# Side-chain substitutions in a minibinder for ribonuclease VapC

The target was ribonuclease VapC from Actinomycetota.

Target sequence: MRSVIVLDAAALVDAVLDQPTAAWVLDEIAEQEVCAPAHQPAEVLSALARLVRAAQIDLESARDALDEAVALPQRFVTPTTGHLRLAFTLRERMRVVDGLYVALAGELHCALVTTDRRLAIADAPCEIRIPPAQPGHPTGVPVPVPRPADS

Starting binder sequence: MSLEQWYLRMRLRRILRRNGARVSSRAFRRAAAALYRRVRREGRPVGDIDRADVREEFRRLKERAGESGDYEEFARAARSL

Folding the sequences together gives this model.
Amino acid sequence: MRSVIVLDAAALVDAVLDQPTAAWVLDEIAEQEVCAPAHQPAEVLSALARLVRAAQIDLESARDALDEAVALPQRFVTPTTGHLRLAFTLRERMRVVDGLYVALAGELHCALVTTDRRLAIADAPCEIRIPPAQPGHPTGVPVPVPRPADS
Amino acid sequence: MSLEQWYLRMRLRRILRRNGARVSSRAFRRAAAALYRRVRREGRPVGDIDRADVREEFRRLKERAGESGDYEEFARAARSL
């Protein structure tokens, strides 16, 4: 019996790069149907390319991470007019691309799994799950913002 | 690939990284496939895979490799775990 979650790019990147939060992310997606807005793979691609450009991961690691991210069974949802309108109304509280994740999670009546702690305090109209904060444990690698105007 | 297979690959990558066992993409795919087949055959949950399971799988792959180019890589991985 599988329930549904929406998985954001930051959490997926953390999982495939084995970041400190990866074990938590893997536990959250275990035995779940994983859904995401259709732009999530582009965000993963952008994040990995940025990390290579900044010399934070090597090219082989980025290629492996991309392959694993693409291999994750997910149901991708093309944003609806409703999703876009809701994301736009949230623009002052979160990046508009994050608003698309929130809109999908709200429509599906499920949690958004993310490693971006800013979403937990953004008063989003959906359940947000983030990893527990622990002393001495760093958070995951931030997902690059696709545009400068995203909050 | 199924979510269960994907999860096994993530656990395998984590175990390899934590123990300093670096393998080529080809060796990784072979080990993941073999380990998944064994886990399925044994009826074990993927979440139960640990370092000893991974070490044993590389040992088995080493034994099957004979004179192939993969022997040294499997042997090195088994020693690292």

All structures and effects on binding were computational predictions, with none measured by experiment.

## Helix 1 and the target surface around E68

Mutant 1 carried L3H and W6Y, and its predicted association with the target was strongly disfavored relative to the starting design, which served as the reference. In that design, binder W6 lay against target L12, L26, I29, A71, L72 and P73 and hydrogen-bonded to the backbone of target E68. Binder L3, also on helix 1, only grazed the target. The smaller ring of tyrosine may have filled this hydrophobic site poorly, but the mutant could not be placed reliably.

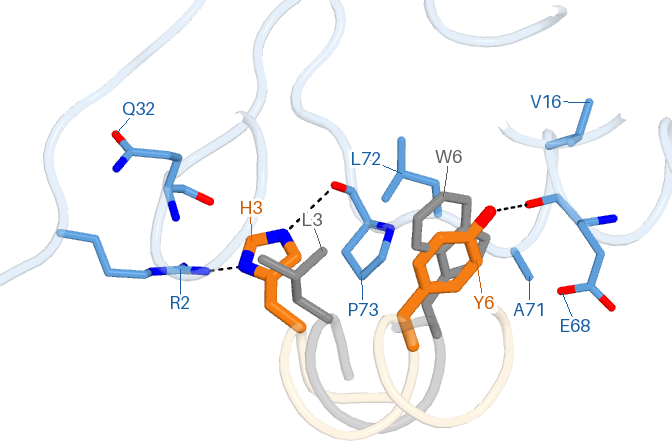
W6Y and L3H, with old side chains in gray, new ones in orange, and target residues including V16, E68 and P73 in blue. Throughout, dashed lines are the polar contacts of just the one model drawn; the text follows the consensus of the predictions, so the two can differ.

Mutant 2, with W6L and R13N, was predicted to bind far less tightly than the reference. Binder R13 had formed salt bridges from helix 1 to target D64 and E68. Asparagine lacked its charge and reach, while leucine lacked the broad ring and hydrogen-bond donor of tryptophan. No dependable pose emerged, and either loss could have been responsible.

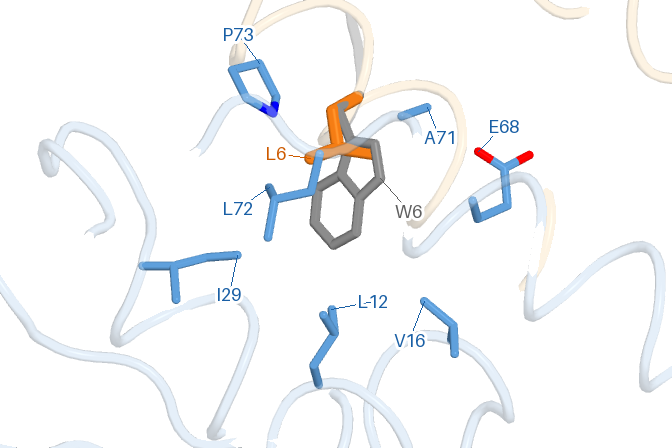
W6L overlaid on the reference pose, with target L12, I29, A71 and L72.

With L3Y and R13Y in mutant 3, the computed affinity fell sharply. The binding geometry became uncertain even though binder W6 was retained. Losing the charge opposite target D64 and E68 was a plausible cause, although added bulk at binder position 3 could also have contributed.

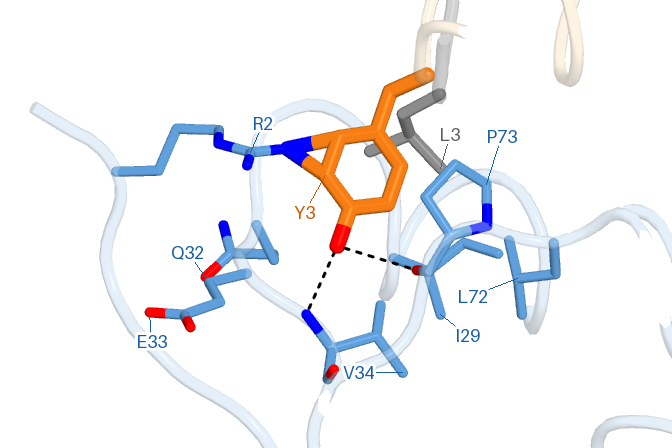
L3Y beside target I29, Q32, L72 and P73.

For mutant 4, carrying W6K and R13S, the modelled association was much less favorable than that of the reference. Lysine brought a charge to a position that had faced nonpolar target residues, and serine could not replace the arginine salt bridges. Both were likely liabilities, though no reliable structure was available to check this.

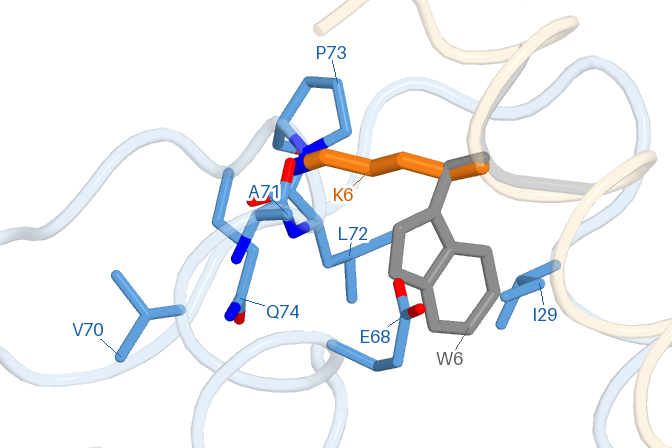
W6K superimposed on the reference pose, among target I29, E68, A71 and P73.

## Along helix 1, from target P73 to target D18

Mutant 5 combined L3I and R18E and was expected to bind about as tightly as the reference, which was kept. Binder I3 rested against target P73, and binder W6 gained contact with target V16. Farther along helix 1, position 18 lost its salt bridge to the target loop residue D18. Either that bridge mattered little or the new packing offset its loss.

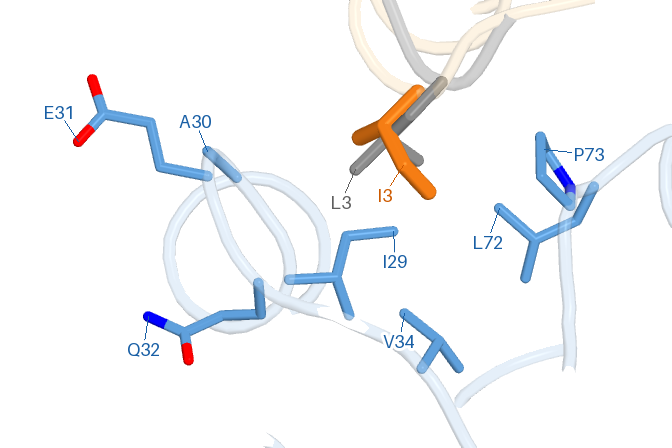
L3I near target I29, L72 and P73.

With W6M and R14I in mutant 6, the predicted affinity dropped steeply. Flexible methionine was probably a poor substitute for the flat indole ring, and isoleucine could not reproduce the salt bridge from binder R14 to target D18. The pose was unresolved, and the two effects could not be separated.

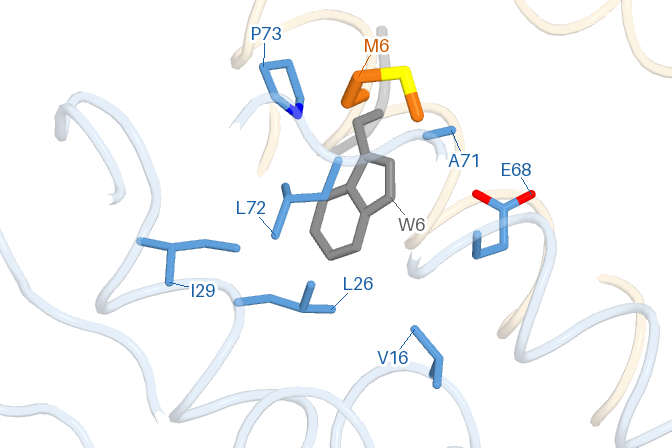
W6M with target V16, L26, I29 and L72.

For mutant 7, bearing L3K and R18Q, the computed association was on par with the reference, and neither substitution was carried forward. Binder K3 hydrogen-bonded to the backbone of target I29, A30 and Q32 and contacted L72 and P73, but lay near the like charge of target R2. Salt bridges from binder R18 to target D18 and from binder R22 to target E60 disappeared. Gains and losses may have cancelled.

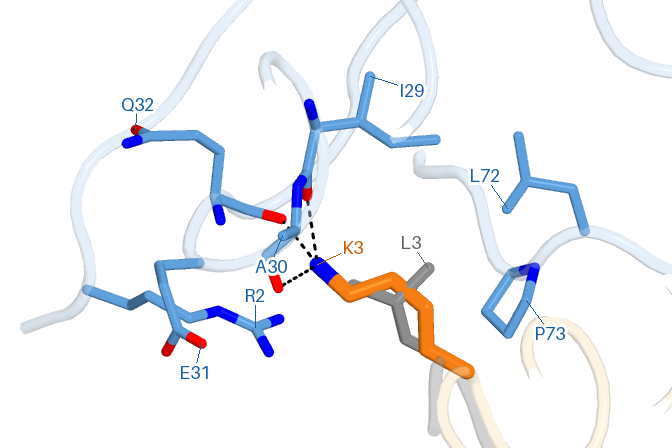
L3K alongside target R2, I29, A30 and Q32.

Mutant 8, with R14W and R18S, formed a complex predicted to be less tight than the reference. Both binder arginines had paired with target D18, whereas W14 merely brushed it and S18 made no lasting contact. The pose also shifted. Since mutants 5 and 7 had tolerated replacement of R18, this suggested a need for R14, or for enough positive charge near D18, although tryptophan's bulk was another possible cause.

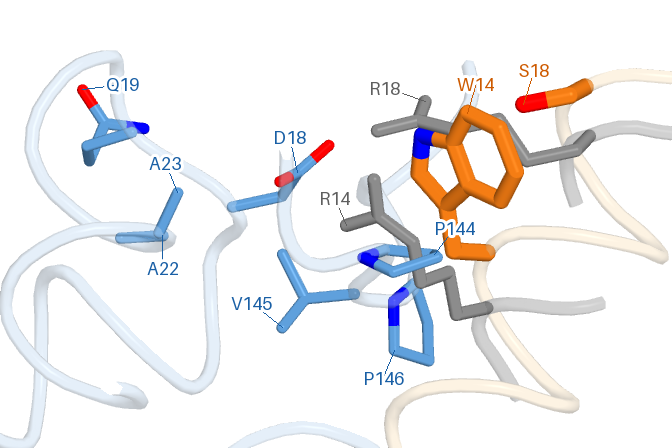
R14W and R18S with target D18, Q19, A22 and A23.

With W6R and R18T in mutant 9, the modelled affinity fell far below that of the reference, and no trustworthy pose was found. Given the earlier tolerance at binder position 18, W6R was the likelier cause. Arginine was large, but its charged tip was ill suited to the nonpolar surface that tryptophan had covered.

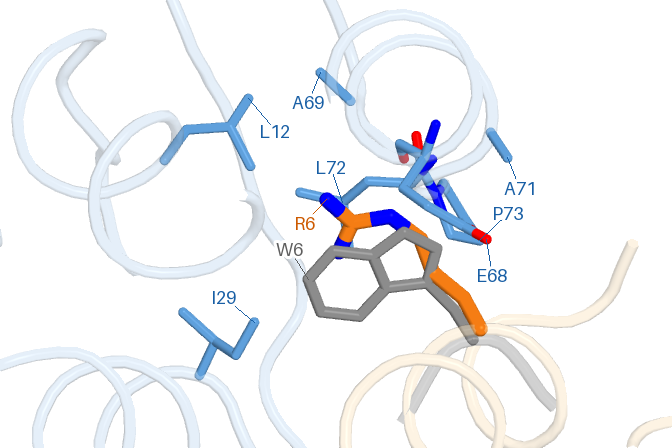
W6R laid over the reference pose, with target L12, I29, A71 and L72.

## The amino-terminal half of helix 1

For mutant 10, carrying L3A and R9L, the predicted association was disfavored relative to the reference. Binder A3, like the leucine before it, only skimmed the target. Binder R9 had formed a salt bridge with target E68, whereas L9 had no stable partner, making the lost bridge the more probable explanation.

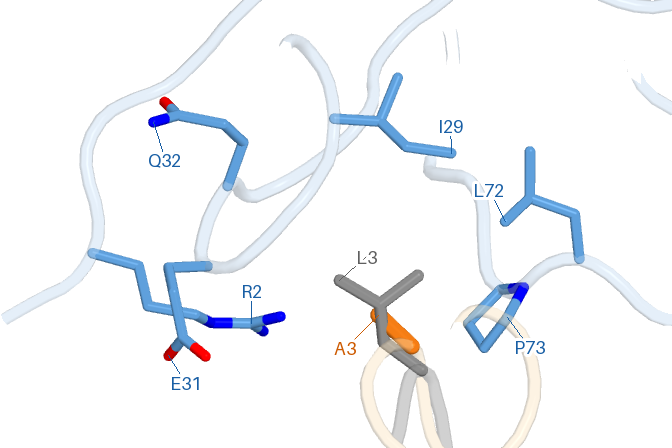
L3A near target R2, Q32 and P73.

Mutant 11, with L3Q and Y7L, was predicted to bind more tightly and became the new reference. Binder Q3 lay against target I29 and hydrogen-bonded to target R2 and the backbone of I29 and Q32. Binder L7 preserved the tyrosine's contact with target L26 and added A30. Binder R13 lost its packing against target D64, and binder R22 its salt bridge to target D58. The new polar bonds, the broader nonpolar contact, or both apparently outweighed those losses.

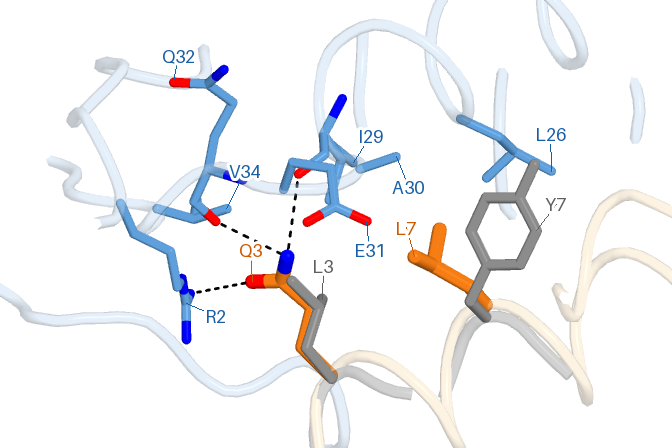
L3Q and Y7L with target R2, L26, I29, A30 and Q32.

## The rim of the interface and the scaffold

With R17A and F28L in mutant 12, the expected affinity stayed about where it was, and the reference was unchanged. Binder R17 had leaned on target D18, which alanine scarcely reached. On binder helix 2, F28 had made only glancing contact with target E68, and L28 made none that persisted. Neither original contact seemed essential.

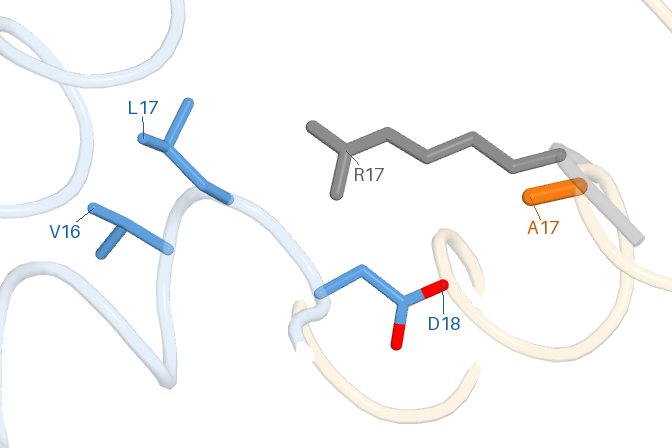
R17A beside target V16, L17 and D18.

For mutant 13, carrying Q3K and G47P, the computed association was favored over the reference, and both substitutions were carried forward. Binder K3 gave up the hydrogen bond to target R2, kept those to the backbone of I29 and Q32, and added both packing and a backbone hydrogen bond at A30. Its ammonium group plausibly suited this cluster of carbonyl oxygens where a target helix ended. Binder position 47 had no sustained target contact before or after, but proline might have stiffened its loop, so lysine could not take sole credit.

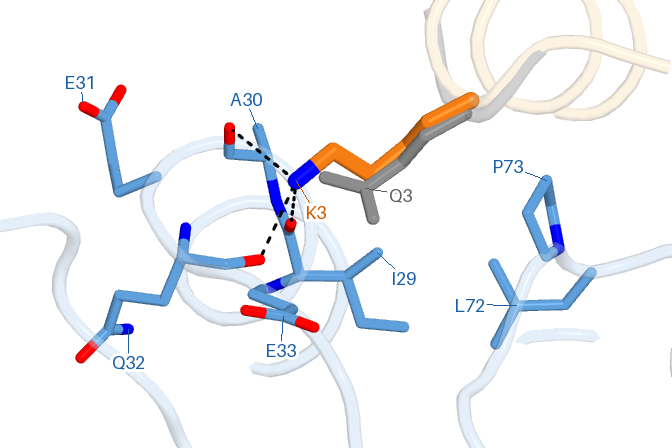
Q3K with target I29, A30 and Q32.

Mutant 14, with Q5E and R44L, was predicted to bind less tightly than the new reference and was set aside. Neither binder position, 5 on helix 1 or 44 in a loop, engaged the target consistently in either design. Elsewhere, binder R11 gained a salt bridge to target D27, and binder R17 gained packing against target D18. The contacts did not explain the decline.

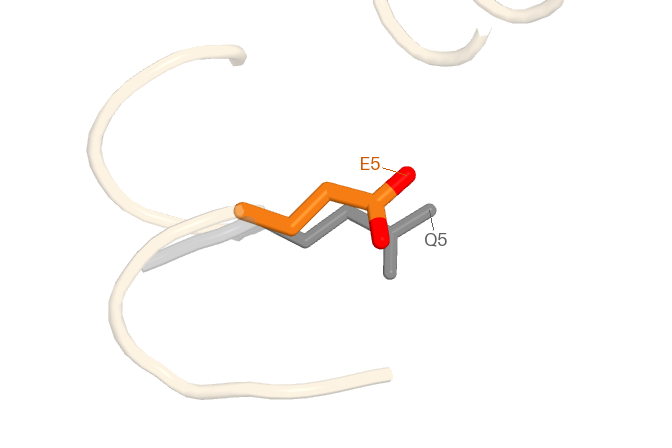
Q5E, with no target residue near enough to be drawn.

With D70L and F74Y in mutant 15, the modelled affinity was essentially unchanged, and the reference was retained. Both positions lay on binder helix 4, and neither the old nor the new side chains held any contact with the target, consistent with the neutral result.

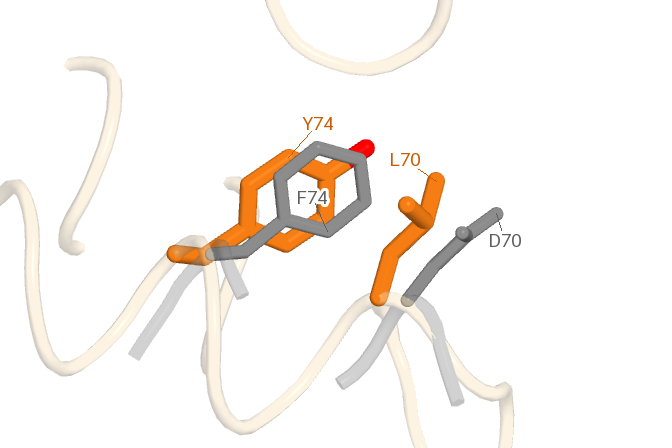
D70L and F74Y, with no target residue close enough to appear.

## Helix 1 opposite target A30 and D64

For mutant 16, bearing K3F and R13N, the predicted association was strongly disfavored relative to the reference. Binder F3 still touched target I29 and A30, but its ring could not supply the hydrogen bonds to their backbone. Binder N13 hardly reached target D64, and the salt bridges to D64 and E68 were gone. Binder W6, L7 and M10 also lost packing against target L12, A30 and L26, respectively. Removing polar anchors on either side may have loosened the hydrophobic center between them.

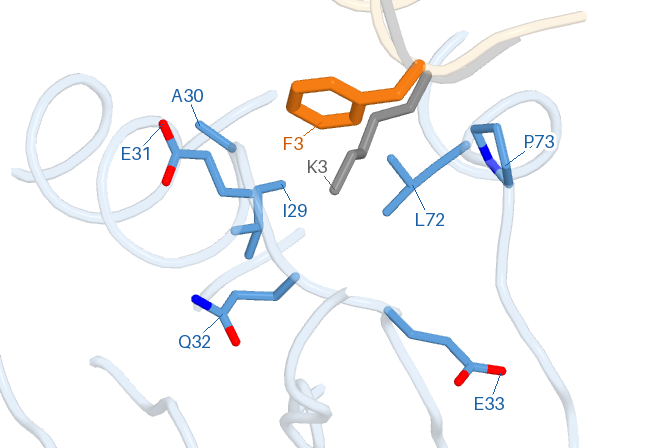
K3F beside target I29, A30, Q32 and P73.

## The complete interface

Mutant 13 was the best design overall. It differed from the starting binder by L3K, Y7L and G47P and was predicted to bind far more tightly, through a confidently modelled interface.

Final binder sequence: MSKEQWLLRMRLRRILRRNGARVSSRAFRRAAAALYRRVRREGRPVPDIDRADVREEFRRLKERAGESGDYEEFARAARSL

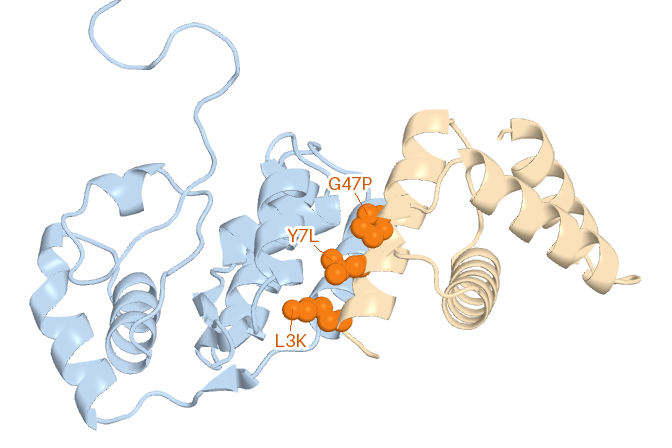
The final complex, with the target in pale blue, the binder in pale orange, and the side chains from L3K, Y7L and G47P as orange spheres.

The predictions favored a binder whose helix 1 presented a hydrophobic center with polar anchors on both sides. Binder W6 covered the site lined by target L12, L26, I29, A71, L72 and P73, supported by nonpolar L7 and M10. At binder position 3, both improved designs placed a long hydrogen-bond donor, glutamine or lysine, against the target backbone around I29 and Q32. Arginines at binder positions 9 and 13 complemented the acidic patch of target D64 and E68, while those at 14, 17 and 18 met target D18, with R17 or R18 apparently dispensable individually.

The predictions argued most strongly against replacing binder W6 or R13. Every mutant that did so fared far worse, although each carried a second substitution. More tentatively, they discouraged aromatic rings at position 3, loss of the charge at position 9, and removal of R14 and R18 together.